Biochemist: Which surface of the target does this nanobody cover?

Structural biologist: The target is a bacterial RNA-binding protein, and the nanobody lies across one helix, a neighbouring strand and the loops around them. All structures and effects here are computed, not measured by experiment.

Biochemist: The target sequence is: MMEVYINDDFIKLQQVLKLARLVDEGSQAKFVINEGLVKLNGNICTQRGKKVVPGDKVYYDGNTVTVLKK

The starting nanobody is: QLQLVESGGGLVQPGGSLRLSCEASGFTVSRNLIGWYRQAPGKQRELVAYINSGGTIDYADSVKGRFTISRDNAKNTVYLQMNSLRPEDTAIYYCAKIVLSRGPNNRVYWGKGTPVTVSS

Backbone model:
Amino acid sequence: MMEVYINDDFIKLQQVLKLARLVDEGSQAKFVINEGLVKLNGNICTQRGKKVVPGDKVYYDGNTVTVLKK
Amino acid sequence: QLQLVESGGGLVQPGGSLRLSCEASGFTVSRNLIGWYRQAPGKQRELVAYINSGGTIDYADSVKGRFTISRDNAKNTVYLQMNSLRPEDTAIYYCAKIVLSRGPNNRVYWGKGTPVTVSS
Repeated sequence: MMEVYINDDFIKLQQVLKLARLVDEGSQAKFVINEGLVKLNGNICTQRGKKVVPGDKVYYDGNTVTVLKK
Repeated sequence: QLQLVESGGGLVQPGGSLRLSCEASGFTVSRNLIGWYRQAPGKQRELVAYINSGGTIDYADSVKGRFTISRDNAKNTVYLQMNSLRPEDTAIYYCAKIVLSRGPNNRVYWGKGTPVTVSS
């Protein structure tokens, strides 16, 4: 179980991957999102700047990350 | 040096099955992230399934429950078993090695593709 807590009303999809430590760099986040390896709420999302809100779930490489508000 | 050769495509009726094979040379499939992509006419290439070095597998929602990816390490080959085929599965299917790095050197090595047509 992985959770990411944010202070703002949203976070960009690429930043979710970095905060969850599923990627080390923004360039890796861009690559895996563009290739269709990342799902947002069960659907492939290729927009790395997609706004992710509390309650959303991001899936990558066998990991599900739940985004929550602090 | 690095090659991916797909085979097993063809013409099949709706509801039929095909097994695609991807034979790799120049690298070991079991130590790499291998994906199957497909590209229908006029559409963007889309990821269908992958298997990583740790054995983690995932599928696109449109094929989940119908397609199965697997690998045979002794033959250095990755398979895509496609069951319950539909006309919308018609595409050229590509095997791919996906290289992930911490820096800017991410890339995809593509096979030549094998065409699949699902039609009556």

Numbering runs sequentially along each chain, not by an antibody scheme. In the binder's CDR3, Gly103 grazes target Ser27, Asn106 rests on target Phe31, and Val108 meets target Phe31 and Glu35. Does p.Gly103Tyr + p.Asn106Thr + p.Val108Ser compromise binding?

Structural biologist: Yes, it is predicted to, so the start remains our working design. The mutant has no reliable placement on the target. Poorer packing around Phe31 is plausible, but no single substitution can be blamed.

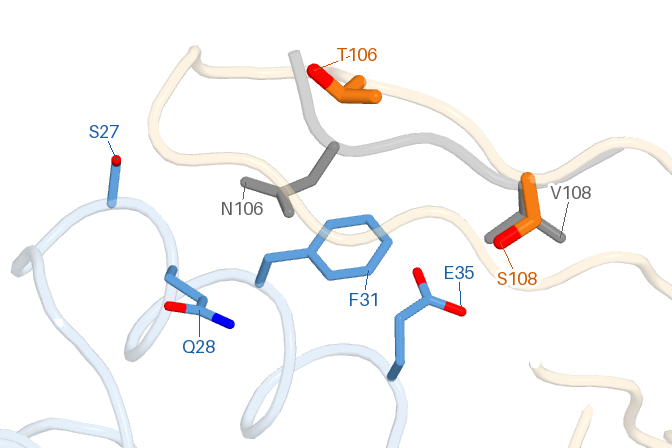
The substitutions p.Val108Ser and p.Asn106Thr are laid onto the earlier design's pose near target Ser27, Gln28, Phe31 and Glu35, with old side chains gray, new ones orange and target residues blue. Each close-up shows one of several predicted models, with close polar atoms joined by dashes; some don't hold up in repeat predictions, and the text doesn't count them.

Biochemist: Binder Thr56, Ser101 and Arg107 only brush target Gly62, Gln28 and Phe31, respectively. Can you tell me whether p.Thr56Ala + p.Ser101Asp + p.Arg107Ser damages the interface?

Structural biologist: Yes, predicted binding suffers. The pose is too uncertain to read contacts from, though a more negative CDR3 might sit badly near target Asp24 and Glu25.

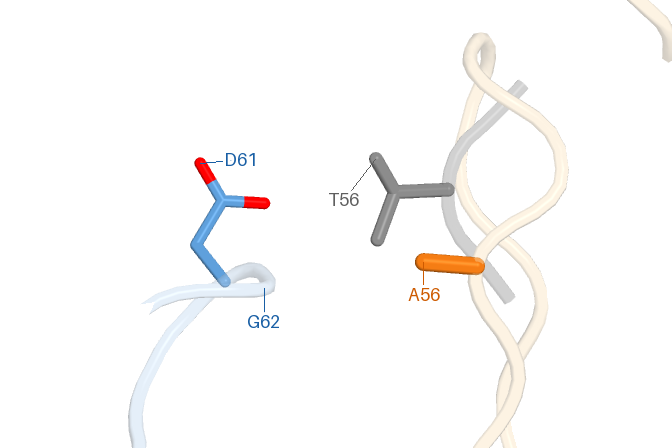
The p.Thr56Ala site is shown with target Asp61 and Gly62.

Biochemist: In CDR2, binder Tyr59 makes a backbone hydrogen bond to target Lys39. Is p.Tyr59Ala a help, a hindrance or neither?

Structural biologist: Neither, really, in the prediction. Alanine keeps the bond, presumably because a main-chain contact needs no ring. The working design retains tyrosine.

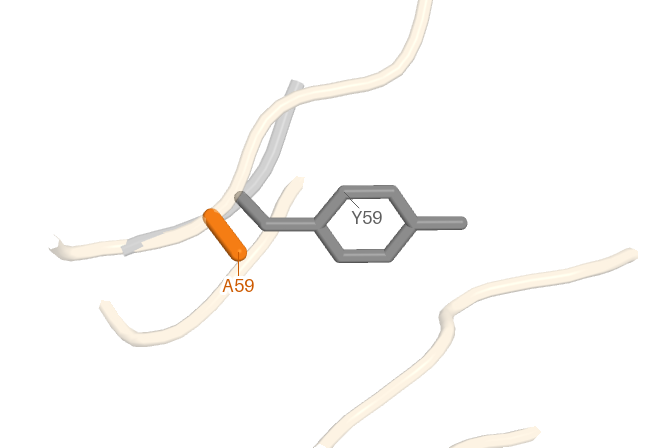
The p.Tyr59Ala site has no target residue close enough to draw.

Biochemist: Binder Asn106 lies against target Phe31. Does p.Asn106Ile favour binding or disfavour it?

Structural biologist: It disfavours predicted binding, and no dependable pose emerges. Isoleucine and the earlier threonine both branch at the beta carbon, which this loop may tolerate poorly.

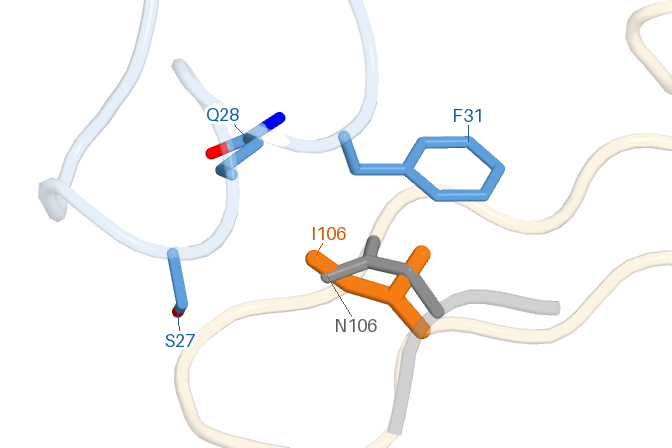
The p.Asn106Ile site appears beside target Ser27, Gln28 and Phe31.

Biochemist: Binder Tyr50 in CDR2 and Ile98 in CDR3 both contact target Leu37. Ile98 also meets target Phe31, while binder Ser101 skims target Gln28. Does p.Tyr50Phe + p.Ile98Val + p.Ser101Lys compromise binding?

Structural biologist: Yes, as modelled, and the placement is uncertain. Shortening Ile98 could loosen the hydrophobic packing, but the lost hydroxyl or the added charge could also be responsible.

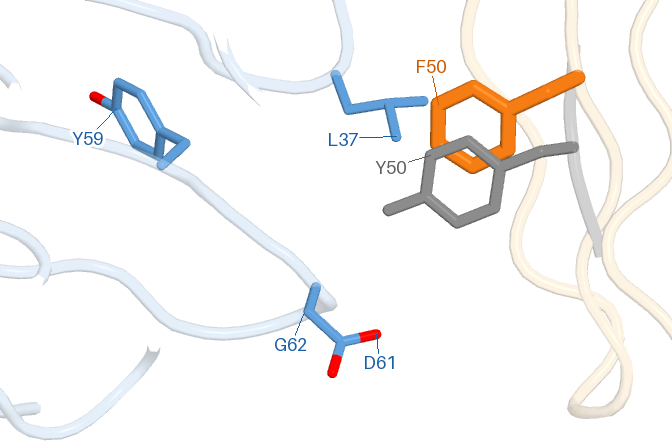
The p.Tyr50Phe site is drawn with target Leu37, Tyr59, Asp61 and Gly62.

Biochemist: Binder Leu100, in CDR3, leans on target Phe31. Would p.Leu100Val damage the interface?

Structural biologist: No, it is expected to benefit binding, and it enters the working design. Valine keeps Phe31 and also contacts target Gln28 and Val32. Its shorter, branched side chain probably nestles more closely against the helix.

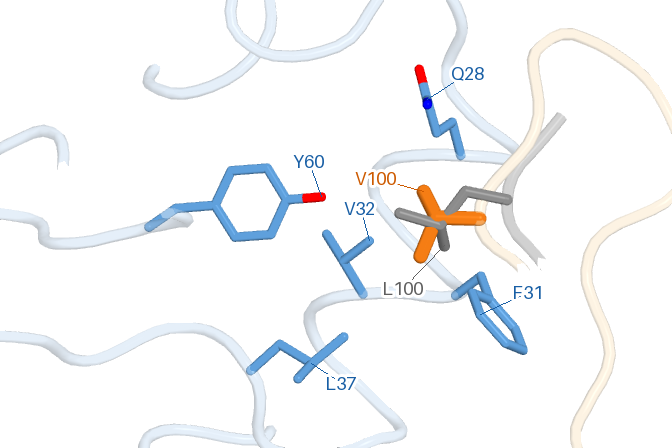
The p.Leu100Val site is shown among target Gln28, Phe31, Val32, Leu37 and Tyr60.

Biochemist: Binder Arg107 only just reaches target Phe31. What is your verdict on p.Arg107Ile?

Structural biologist: A predicted hindrance. Isoleucine makes the same glancing contact, so the contacts don't explain the loss.

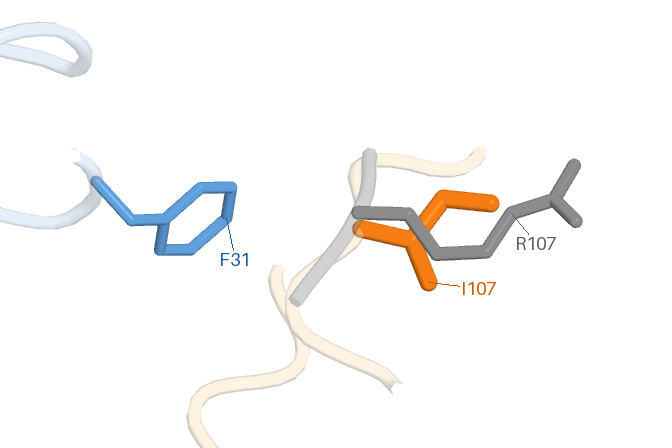
The p.Arg107Ile site appears with target Phe31.

Biochemist: Binder Tyr50 sits against target Leu37. Does p.Tyr50Leu favour binding or disfavour it?

Structural biologist: Neither, it seems from the prediction, so tyrosine stays. Leucine still covers Leu37, and binder Tyr37 gains a hydrogen bond to the backbone of target Glu35. However, binder Leu47 leaves Leu37, and binder Asn52 loses its hydrogen bond to target Asp61. These changes may cancel out.

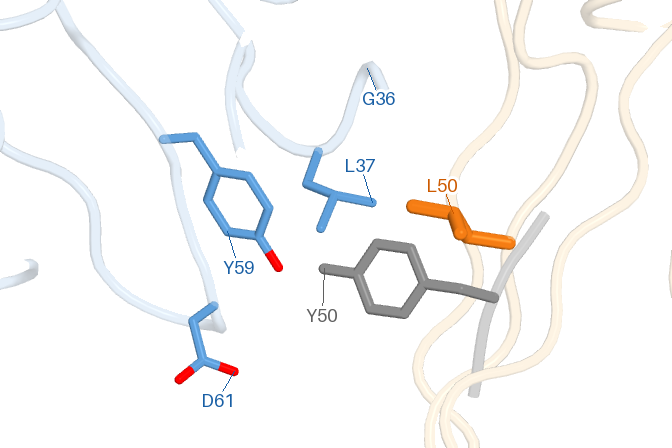
The p.Tyr50Leu site is drawn with target Gly36, Leu37, Tyr59 and Asp61.

Biochemist: Binder Asp58, in CDR2, lies against target Lys39 and forms a salt bridge with it. Does p.Asp58Phe compromise binding relative to the working design?

Structural biologist: Yes, computed binding weakens. The ring contacts target Leu37, Lys39 and Ile44, and the binder's own Asp61 now pairs with Lys39, but binder Leu33 loses touch with Leu37. The new contacts apparently cannot replace a well-placed carboxylate.

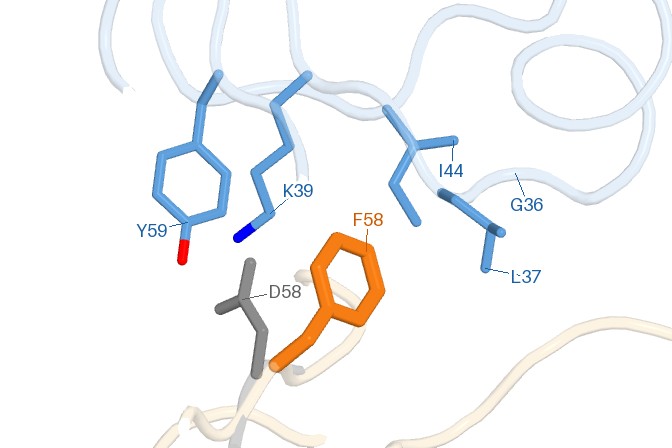
The p.Asp58Phe site is shown with target Gly36, Leu37, Lys39, Ile44 and Tyr59.

Biochemist: Binder Arg31, in CDR1, has no consistent partner on the target. Can you say whether p.Arg31Lys damages the interface?

Structural biologist: No, binding is expected to hold. Lysine finds no partner either and keeps the charge, so there is probably little to disturb. The working design is unchanged.

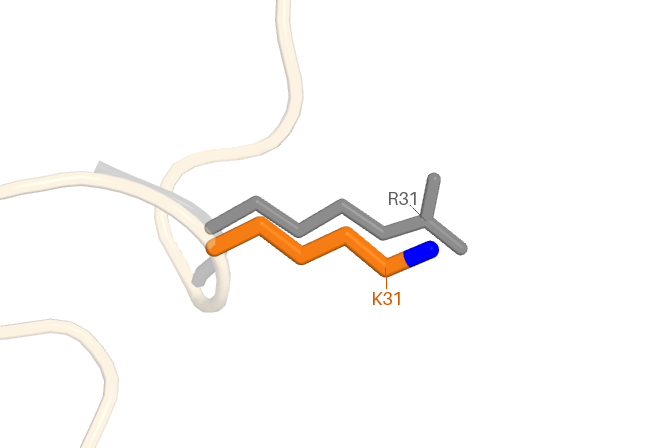
The p.Arg31Lys site is shown with no target residue near enough to include.

Biochemist: Binder Ser101 lightly touches target Gln28. Is p.Ser101Ala a help or a hindrance, or neither?

Structural biologist: A help, by the prediction, and it is carried forward with Val100. Alanine makes a backbone hydrogen bond to Gln28, and binder Gly103 gains one to target Ser27. Removing the hydroxyl may let the loop's main chain settle against the helix.

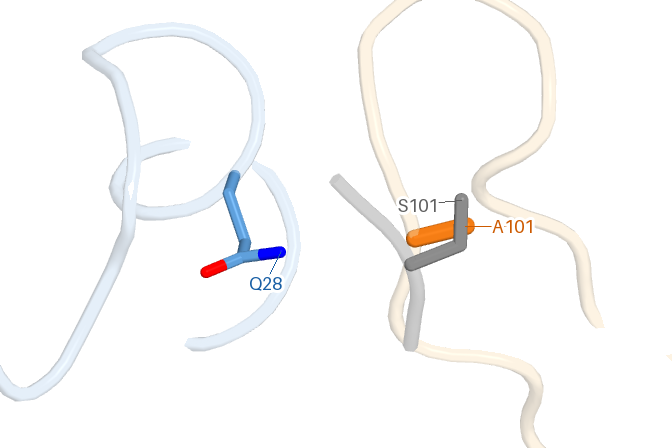
The p.Ser101Ala site appears beside target Gln28.

Biochemist: Binder Arg107 still grazes target Phe31. Does p.Arg107Tyr favour binding or disfavour it?

Structural biologist: It disfavours modelled binding. Tyrosine hardly engages Phe31, and the bond from binder Gly103 to target Ser27 disappears. Since isoleucine also fares worse, arginine may matter indirectly, through loop shape or charge.

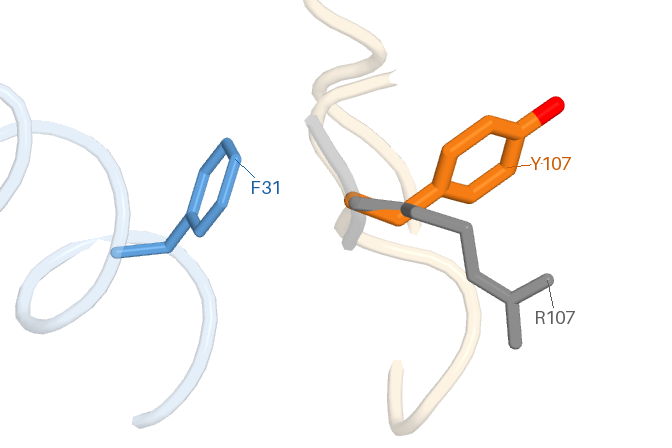
The p.Arg107Tyr site is drawn with target Phe31.

Biochemist: Binder Asn52, in CDR2, hydrogen-bonds to target Asp61. Does p.Asn52Trp compromise binding?

Structural biologist: Yes, and the predicted loss is large. Tryptophan lies against target Tyr60 and Asp61 without that bond, and binder Leu47 comes away from target Leu37. The bulky ring probably deprives the carboxylate of a partner and disturbs nearby packing.

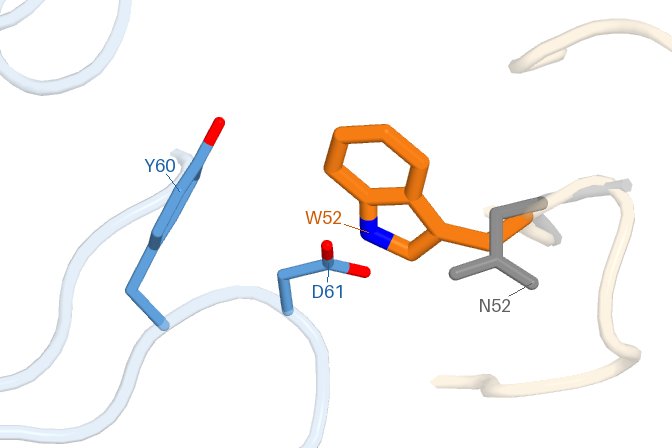
The p.Asn52Trp site is shown with target Tyr60 and Asp61.

Biochemist: Binder Tyr50 covers target Leu37, and binder Ala101 has its backbone bond to target Gln28. Binder Arg102 forms a salt bridge with target Asp24 and rests on target Glu25. Would p.Tyr50Leu + p.Ala101Leu + p.Arg102Lys damage the interface?

Structural biologist: Yes, predicted binding suffers greatly. Both leucines keep the old contacts, and lysine lies against Asp24, preserving the salt bridge. Elsewhere, binder Tyr37 shifts its bond to the backbone of target Glu35, binder Leu47 moves from target Leu37 to Ile44, and binder Asn52 releases target Asp61. Similar shifts are tolerated with p.Tyr50Leu alone, so the CDR3 substitutions or the combination may be at fault.

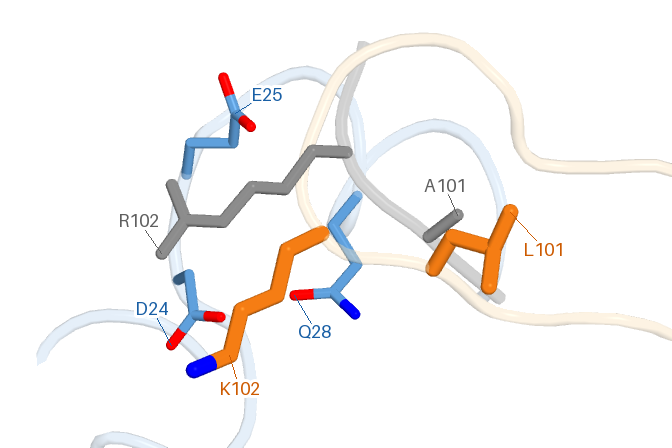
The p.Arg102Lys and p.Ala101Leu sites appear with target Asp24, Glu25 and Gln28.

Biochemist: Binder Gly103 has a backbone hydrogen bond to target Ser27. What is your verdict on p.Gly103Arg?

Structural biologist: A hindrance, as computed. Arginine touches Ser27, but the backbone bond goes to target Glu25 instead. Glycine may allow a close approach that a side chain upsets.

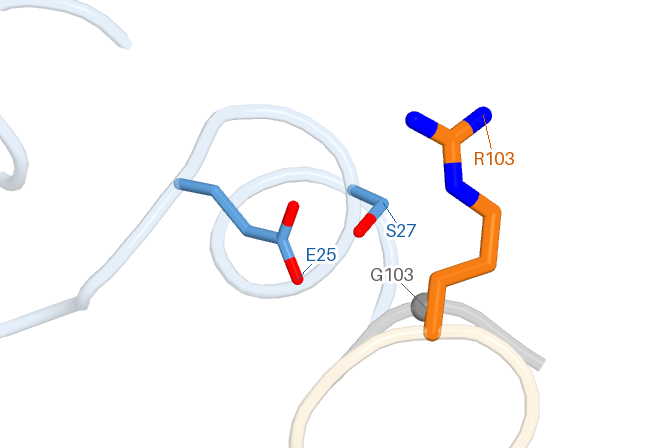
The p.Gly103Arg site is drawn with target Glu25 and Ser27.

Biochemist: Binder Arg31 and CDR3's Asn105 make no lasting target contacts, while Thr56 in CDR2 brushes target Tyr59 and Gly62. Does p.Arg31Lys + p.Thr56Leu + p.Asn105Gly favour binding or disfavour it?

Structural biologist: It favours predicted binding, and all three join the working design. Leu56 settles against target Asp61 and Gly62, while Lys31 and Gly105 remain without steady partners. Leucine may add packing and glycine may ease the CDR3 turn, but their shares cannot be separated.

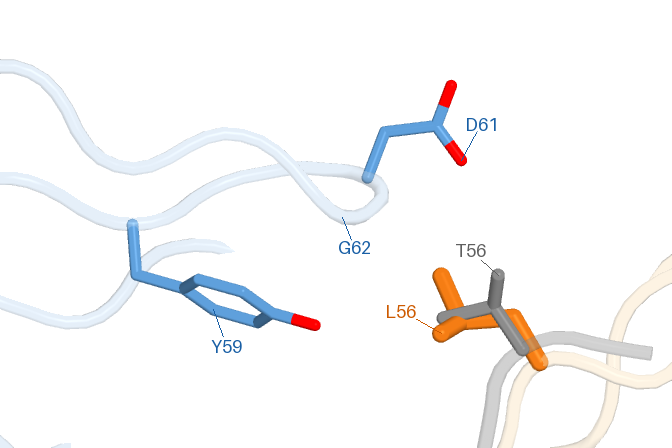
The p.Thr56Leu site is shown with target Tyr59, Asp61 and Gly62.

Biochemist: Which design ranks highest overall?

Structural biologist: The one carrying p.Arg31Lys + p.Thr56Leu + p.Leu100Val + p.Ser101Ala + p.Asn105Gly. It is predicted to bind far better than the start, and its interface is modelled with confidence. Its sequence is: QLQLVESGGGLVQPGGSLRLSCEASGFTVSKNLIGWYRQAPGKQRELVAYINSGGLIDYADSVKGRFTISRDNAKNTVYLQMNSLRPEDTAIYYCAKIVVARGPGNRVYWGKGTPVTVSS

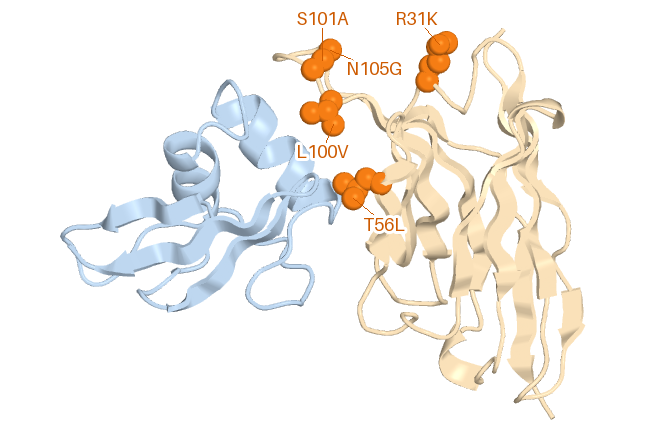
The whole final complex shows the target in pale blue and the binder in pale orange, with side chains that differ from the start as orange spheres.

Biochemist: So what does this target want from a binder?

Structural biologist: The predictions favour close packing over two hydrophobic residues. Target Phe31 is covered by binder Ile98, Val100, Asn106 and Val108, with valine preferred to leucine at 100. Target Leu37 is covered by binder Leu33, Leu47 and Tyr50, though leucine also serves at 50.

Around these, they favour matched polar partners: binder Asp58 for target Lys39, binder Asn52 for target Asp61, and framework Tyr37 for target Glu35. Small residues at binder 101 and 103 suit the backbone bonds to target Glu25, Ser27 and Gln28, and binder Leu56 fits at the edge.

They argue against large aromatics at binder 52 or 58, isoleucine at 106, and replacing Gly103 or Arg107, however slight that arginine's contact looks.